Mutating a nanobody against a RelE/ParE family toxin

The site on this type II toxin-antitoxin system RelE/ParE family toxin poses a problem of mixed chemistry. Its helices and a neighbouring strand place oily side chains close to charged ones, so a binder must cover nonpolar surface without burying charges that lack a partner. All structures and binding outcomes here are computed predictions, not measurements.

Target sequence: MNQITFTRRALRDIKKLSLESQHRTELTIDALFDDVRAGDSLHGKWEGYWKLRAGDYRIIYLIKDESHVEIQYVRHRRKAYQRR

Starting nanobody: EVQLVESGGGLVQPGGSLRLSCAASGVTSLADAMGWFRQAPGKGREFVATHDDYLGDYRTNYADSVKGRFTISRDNAGNSVYLQMNSLRAEDTAVYYCLFASYSLYRGTVKYQYWGQGTQVTVSS

Predicted structure:
Amino acid sequence: MNQITFTRRALRDIKKLSLESQHRTELTIDALFDDVRAGDSLHGKWEGYWKLRAGDYRIIYLIKDESHVEIQYVRHRRKAYQRR
Amino acid sequence: EVQLVESGGGLVQPGGSLRLSCAASGVTSLADAMGWFRQAPGKGREFVATHDDYLGDYRTNYADSVKGRFTISRDNAGNSVYLQMNSLRAEDTAVYYCLFASYSLYRGTVKYQYWGQGTQVTVSS
């Protein structure tokens, strides 16, 4: 089972969500326990980053190694790529 | 699968100290607890201490029988939990088991629960 860690930013972002969005986000993140590449890789100025989709939110993560991912932040799909 | 590896048990005189460690791989979640339970011969497994984490906040809980003598702590990454046991007594003799429990944010129900194999603590003259 892979390791999933969270930045302080990611924890704050998730805490602000509605309870239903927190639940959906949690279930979506849990896919990373089985596959660090469960999301989609990003390119261009976000090269090296990955994303998962949870409804209207995007979960941005980094693959730290073969068995470890770090959740960087969670943002609404309209804003997810405007800052890091 | 999550693996929990306990260490630090042993034989110690009454009044002595031991420090238990439990290392986990693949253990982090948005809401979880790591902690210790113990089982003396012929008795059920009893709660000792937990370090409960929820979206970056935490609290510690202790059984009354160990308050003031035992201290639970958890490292920054949340991968290891420690139990500092001071002023040990004969009644602290038991197998100490590490627990990891992950909870759903939504309902607080257990999503995953893992136990270590245990480490023996013996307090004897």
């Amino acid at each position: 089972m892979n390791q999933i860690t969270f930045t302080r930013r990611a924890l704050r972002d998730i805490k602000k969500l509605s309870l239903e969005s927190q639940h959906r986000t949690e279930l979506t993140i849990d896919a990373l326990f089985d596959d660090v590449r469960a999301g989609d890789s990003l390119h261009g100025k976000w090269e090296g980053y990955w994303k998962l989709r949870a409804g209207d939110y995007r979960i941005i993560y980094l693959i730290k190694d073969e068995s470890h991912v770090e959740i960087q932040y969670v943002r609404h799909r309209r804003k997810a790529y405007q800052r890091r | 699968e999550v693996q929990l590896v306990e260490s630090g048990g042993g034989l110690v005189q009454p009044g002595g100290s031991l420090r238990l460690s439990c290392a986990a791989s693949g253990v982090t979640s948005l809401a979880d607890a790591m902690g210790w339970f113990r089982q003396a011969p012929g008795k059920g497994r009893e709660f000792v201490a937990t370090h409960d984490d929820y979206l970056g906040d935490y609290r510690t809980n202790y059984a009354d029988s160990v308050k003031g003598r035992f201290t639970i702590s958890r490292d920054n990454a949340g991968n290891s939990v420690y139990l500092q046991m001071n002023s040990l007594r004969a009644e602290d003799t038991a197998v100490y088991y590490c627990l990891f429990a992950s909870y759903s944010l939504y309902r607080g129900t257990v999503k995953y629960q893992y136990w270590g194999q245990g480490t023996q603590v013996t307090v004897s003259s």

Residues are numbered sequentially along each chain, not by an antibody scheme, and every mutation is in the binder. At the start, binder L30 in CDR1 lies against target F6, I14 and E26. In CDR2, L55 and D57 meet target K15, the latter through a salt bridge. In CDR3, L105 packs against target E26 and makes a backbone hydrogen bond to it, Y106 rests on target H23, K111 pairs with target E26 and D30, and Y112 covers target F33.

D57K+L105Y ranks worse than the starting design and yields no reliable pose. Lysine replaces the acid paired with target K15, probably bringing repulsion, while tyrosine adds bulk beside target E26. Either could be responsible.

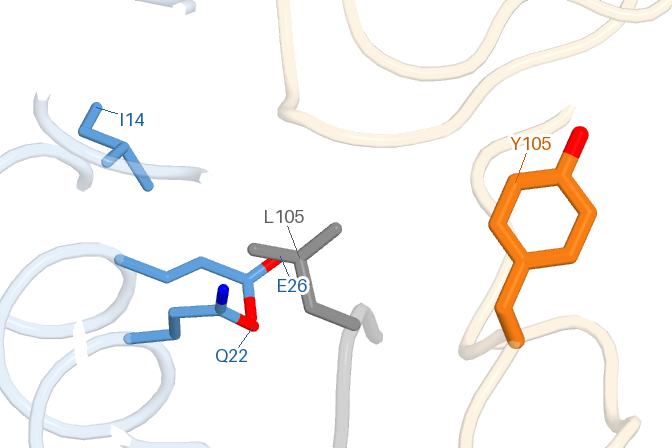
L105Y overlaid on the earlier pose near target I14, Q22 and E26, with the old side chain gray, the new one orange and target residues blue. Only one of the repeated predictions is pictured each time, with dashes for its possible hydrogen bonds; the text counts only contacts that most of the models share.

L30I+Y106F scores far below the start, and the nanobody cannot be placed with confidence. Both changes look conservative, but one moves a branch point beside target F6 and I14, and the other removes a hydroxyl from the ring on target H23.

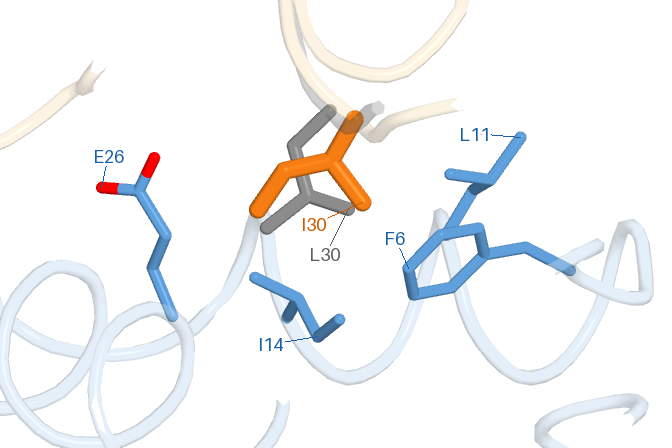
L30I with target F6, L11, I14 and E26.

T28F+Y58G is expected to hurt. Binder T28 only grazes target I4 and T5, and Y58 has no lasting contact. With no dependable pose, crowding by phenylalanine or loosening of CDR2 by glycine remains a guess.

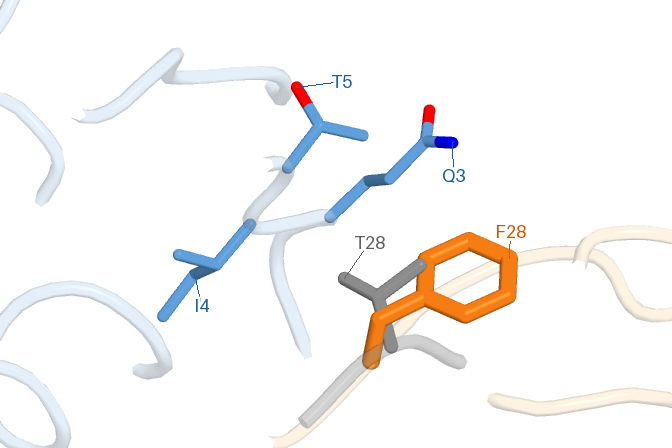
T28F with target Q3, I4 and T5.

T28S+S104R is predicted to stabilize the complex and becomes the best design so far. Binder S104 hardly reached target E26, whereas arginine forms salt bridges with both E26 and D30. Serine 28 stays at the margin, and binder L55 and L105 gain packing on target I14 and Q22, respectively. The charge pairing is the likelier benefit, although neither mutation is tested alone.

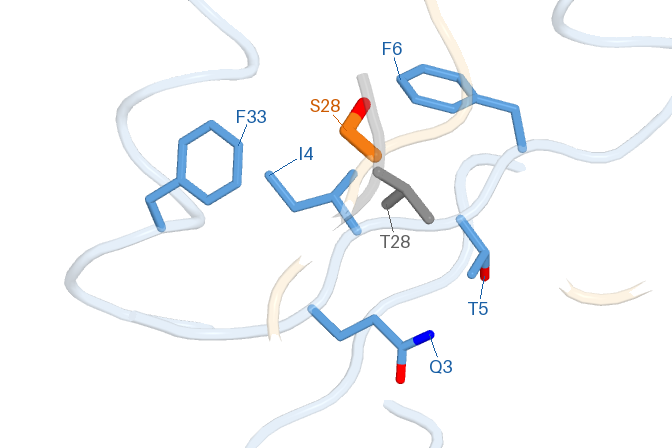
T28S with target Q3, I4, T5, F6 and F33.

L105W scores far below the best design so far. Leucine sat against target Q22 and E26, and tryptophan leaves the pose uncertain, suggesting that this version of CDR3 does not readily accommodate the larger ring.

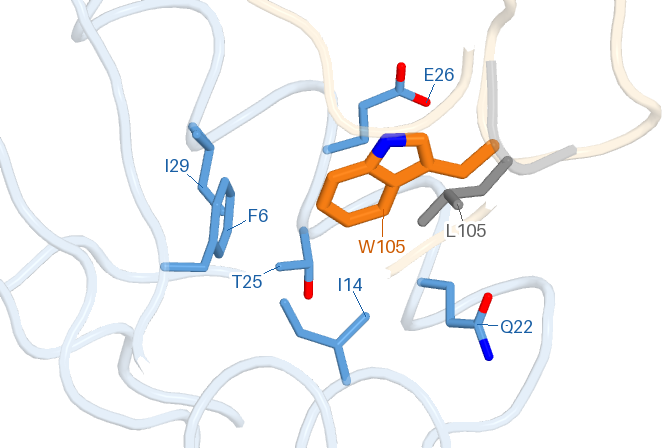
L105W with target F6, I14, Q22, T25, E26 and I29.

G26W+L105W ranks worse. Binder position 26, formerly just brushing target Q3, now packs against target M1. W105 keeps the backbone hydrogen bond and spreads across target F6, I14, T25, E26 and I29. Binder L30 trades target E26 for L11, and Y106 gains target L19. The added packing does not explain the poorer result.

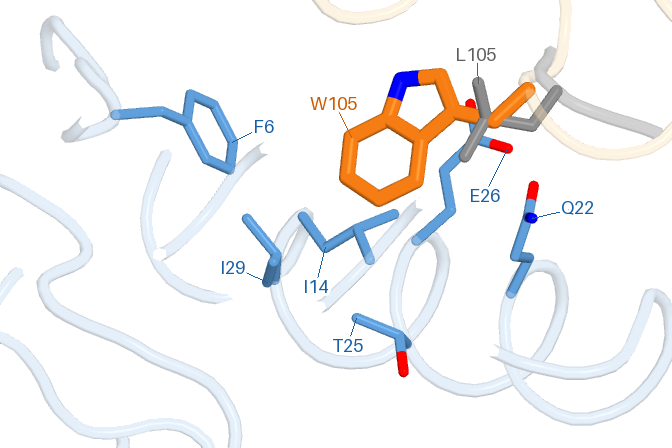
L105W with target F6, I14, Q22, T25, E26 and I29.

L30P is predicted to be very harmful, and no convincing pose remains. Proline shortens the side chain that lay on target F6 and E26 and restricts the CDR1 backbone, either of which may unsettle this arrangement.

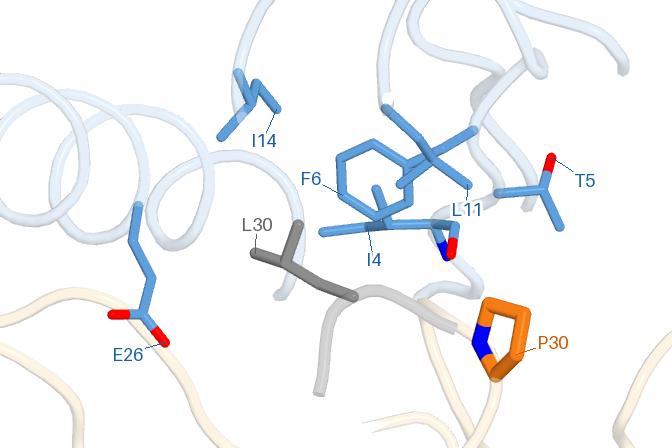
L30P overlaid on the earlier pose near target F6, L11, I14 and E26.

L55V+Y103R ranks far worse, with the binder's placement unresolved. Valine has less reach than the leucine lying on target I14 and K15. Arginine replaces a tyrosine that scarcely met target E26, an acid already paired with binder R104 and K111, so another positive charge may be surplus.

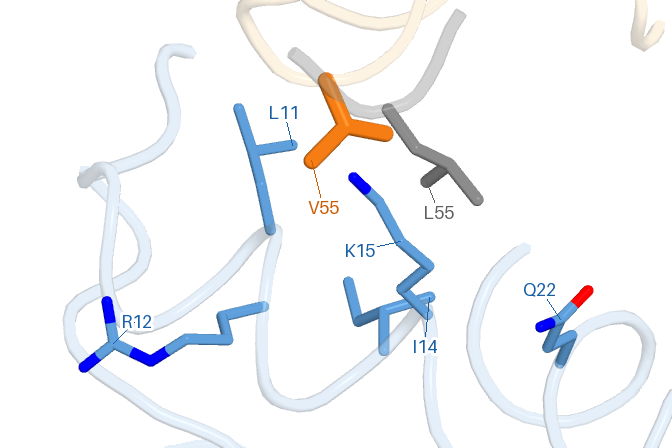
L55V overlaid on the earlier pose near target L11, I14 and K15.

L30P+L105W is expected to hurt badly. It alters both leucines that flank target E26 and, like each mutation alone, gives no trustworthy pose.

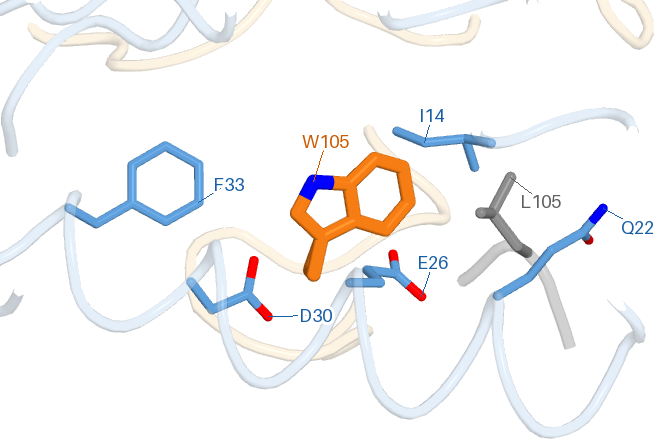
L105W overlaid on the earlier pose near target I14, Q22 and E26.

Y58G+L105W scores far below the best design so far, again without a settled pose. Removing a CDR2 tyrosine that has no steady hold on the target does not offset the exchange of leucine for tryptophan beside target Q22 and E26.

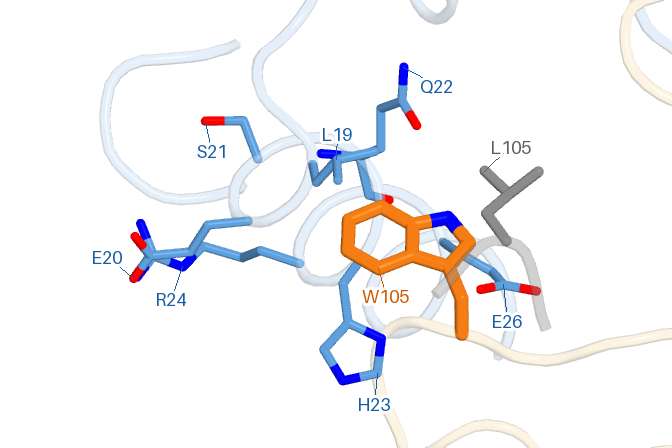
L105W overlaid on the earlier pose near target Q22, H23 and E26.

R104T+Y112L is predicted to destabilize the complex greatly, and no firm pose emerges. Threonine cannot replace arginine's salt bridges to target E26 and D30, a plausible cause, but the ring resting on target M1 is removed as well.

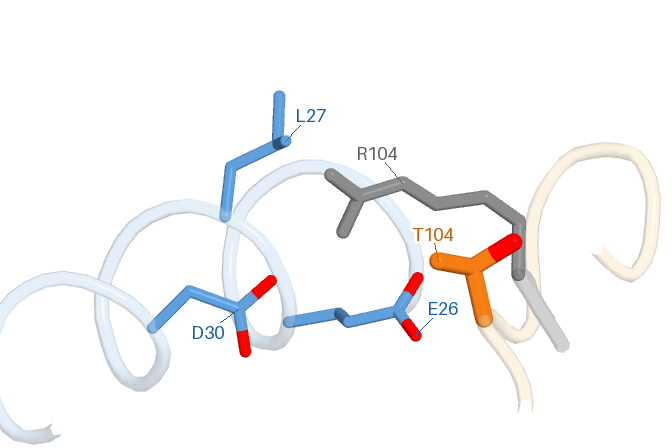
R104T with target E26, L27 and D30.

L105W+Y106G ranks better and is carried forward. The pose shifts, and W105 covers target F6, I14, Q22, E26 and I29, with backbone hydrogen bonds to H23 and E26. Glycine gives up tyrosine's packing on target H23, which binder R104 now touches. Binder Y54 gains a hydrogen bond to target Q22, and R107 a salt bridge to target E20. Binder L30, K111 and Y112 lose their contacts with target E26, D30 and M1, respectively. Since L105W alone fared poorly, glycine probably gives the loop room or flexibility to seat the ring.

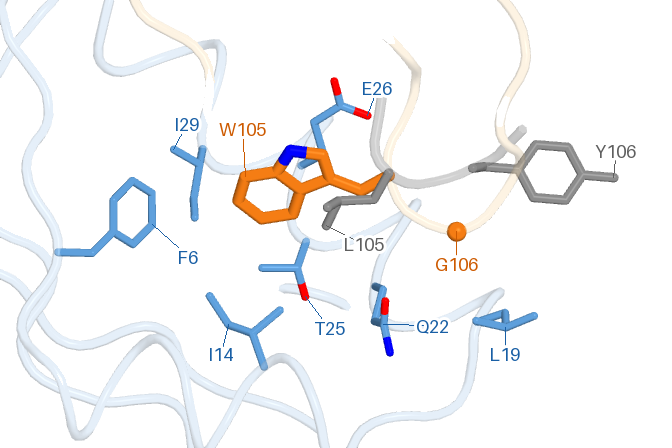
L105W and Y106G with target F6, I14, L19, Q22, T25, E26 and I29.

D57W+G106N ranks far worse and leaves the docking in doubt. Tryptophan cannot form the salt bridge to target K15, and asparagine adds a side chain where glycine skimmed target L19 and Q22. Their effects cannot be separated.

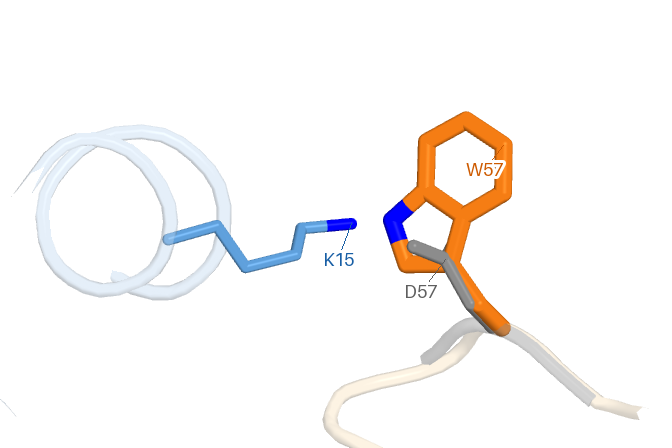
D57W overlaid on the earlier pose near target K15.

D32N is predicted to be helpful and is kept. Neither residue at this CDR1 position holds a contact with the target, so the interface offers no direct explanation. Removing a negative charge may suit the loop or its approach to an acidic surface.

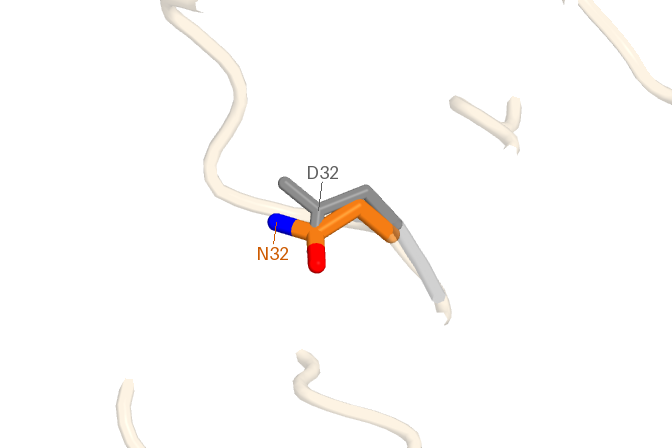
D32N, with no target residue close enough to be drawn.

L55I scores below the best design so far. Isoleucine keeps the packing on target K15 and adds L11 and I14, while binder L30 also reaches target L11. However, leucine's backbone hydrogen bond to target K15 disappears, perhaps because branching next to the backbone alters the local fit.

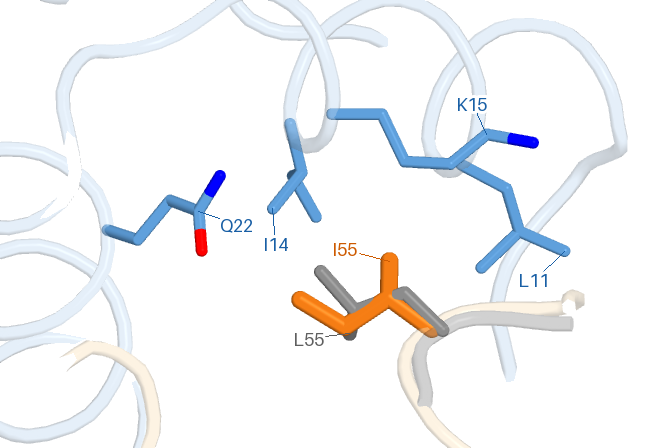
L55I with target L11, I14, K15 and Q22.

Y54K+R107Y is expected to hurt substantially. Lysine loses the hydrogen bond to target Q22, and the new tyrosine packs on target L19 and H23 but cannot keep the salt bridge to E20. Binder R104 also loses both salt bridges, and W105 gains target T25 but drops its hydrogen bond to H23. Extra packing seems a poor trade for these polar links.

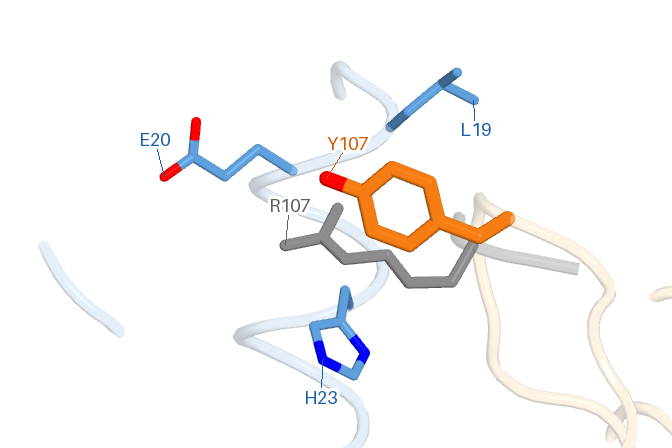
R107Y with target L19, E20 and H23.

L30P, now in a background carrying W105, G106 and N32, scores above the best design so far and is retained. Leucine here packed only on target F6, and proline preserves that contact. Binder S28 gains a hydrogen bond to the backbone of target I4, and L55 gains packing on target L11 and I14. The reversal from the earlier result may arise because the shifted pose no longer needs leucine's reach.

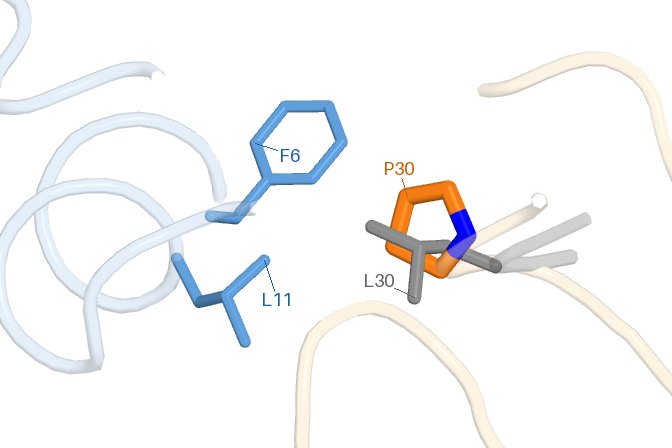
L30P with target F6 and L11.

K111N is predicted to be very harmful, leaving no credible pose. In the best design so far, lysine again bridges both target E26 and D30. Asparagine is shorter and neutral, so the loss of that pairing is the likely cause.

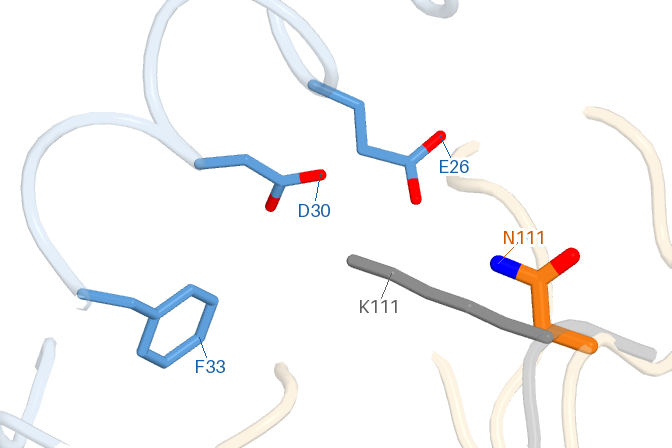
K111N overlaid on the earlier pose near target E26, D30 and F33.

The best design overall carries T28S+L30P+D32N+S104R+L105W+Y106G. It ranks far better than the start, and its interface is predicted with confidence.

Final nanobody: EVQLVESGGGLVQPGGSLRLSCAASGVSSPANAMGWFRQAPGKGREFVATHDDYLGDYRTNYADSVKGRFTISRDNAGNSVYLQMNSLRAEDTAVYYCLFASYRWGRGTVKYQYWGQGTQVTVSS

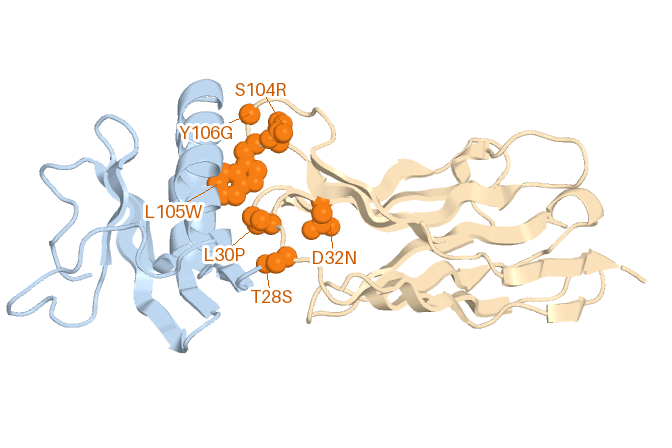
The whole final complex, with the target pale blue, the binder pale orange and side chains that differ from the start as orange spheres.

For this target, the predictions favor a hydrophobic centre surrounded by matched polar groups. A large aromatic at binder position 105 covers target F6, I14, T25 and I29, but is favored only with glycine beside it at 106. Leucine at 55 suits target L11, I14 and K15. In CDR1, they favor a small hydroxyl at 28 for the backbone of target I4, neutral asparagine at 32 and, once CDR3 is remodelled, proline at 30 against target F6.

Around that centre, they favor lysine at 111 for target E26 and D30, arginine at 107 for E20, aspartate at 57 for K15 and tyrosine at 54 for Q22. Arginine at 104 also belongs, although in the final model it packs on target H23 and no longer shows its earlier salt bridges. The predictions argue against removing these charge partners, putting a β-branched residue at 55, or adding bulk merely to gain contacts. They also caution against judging a mutation apart from its neighbours.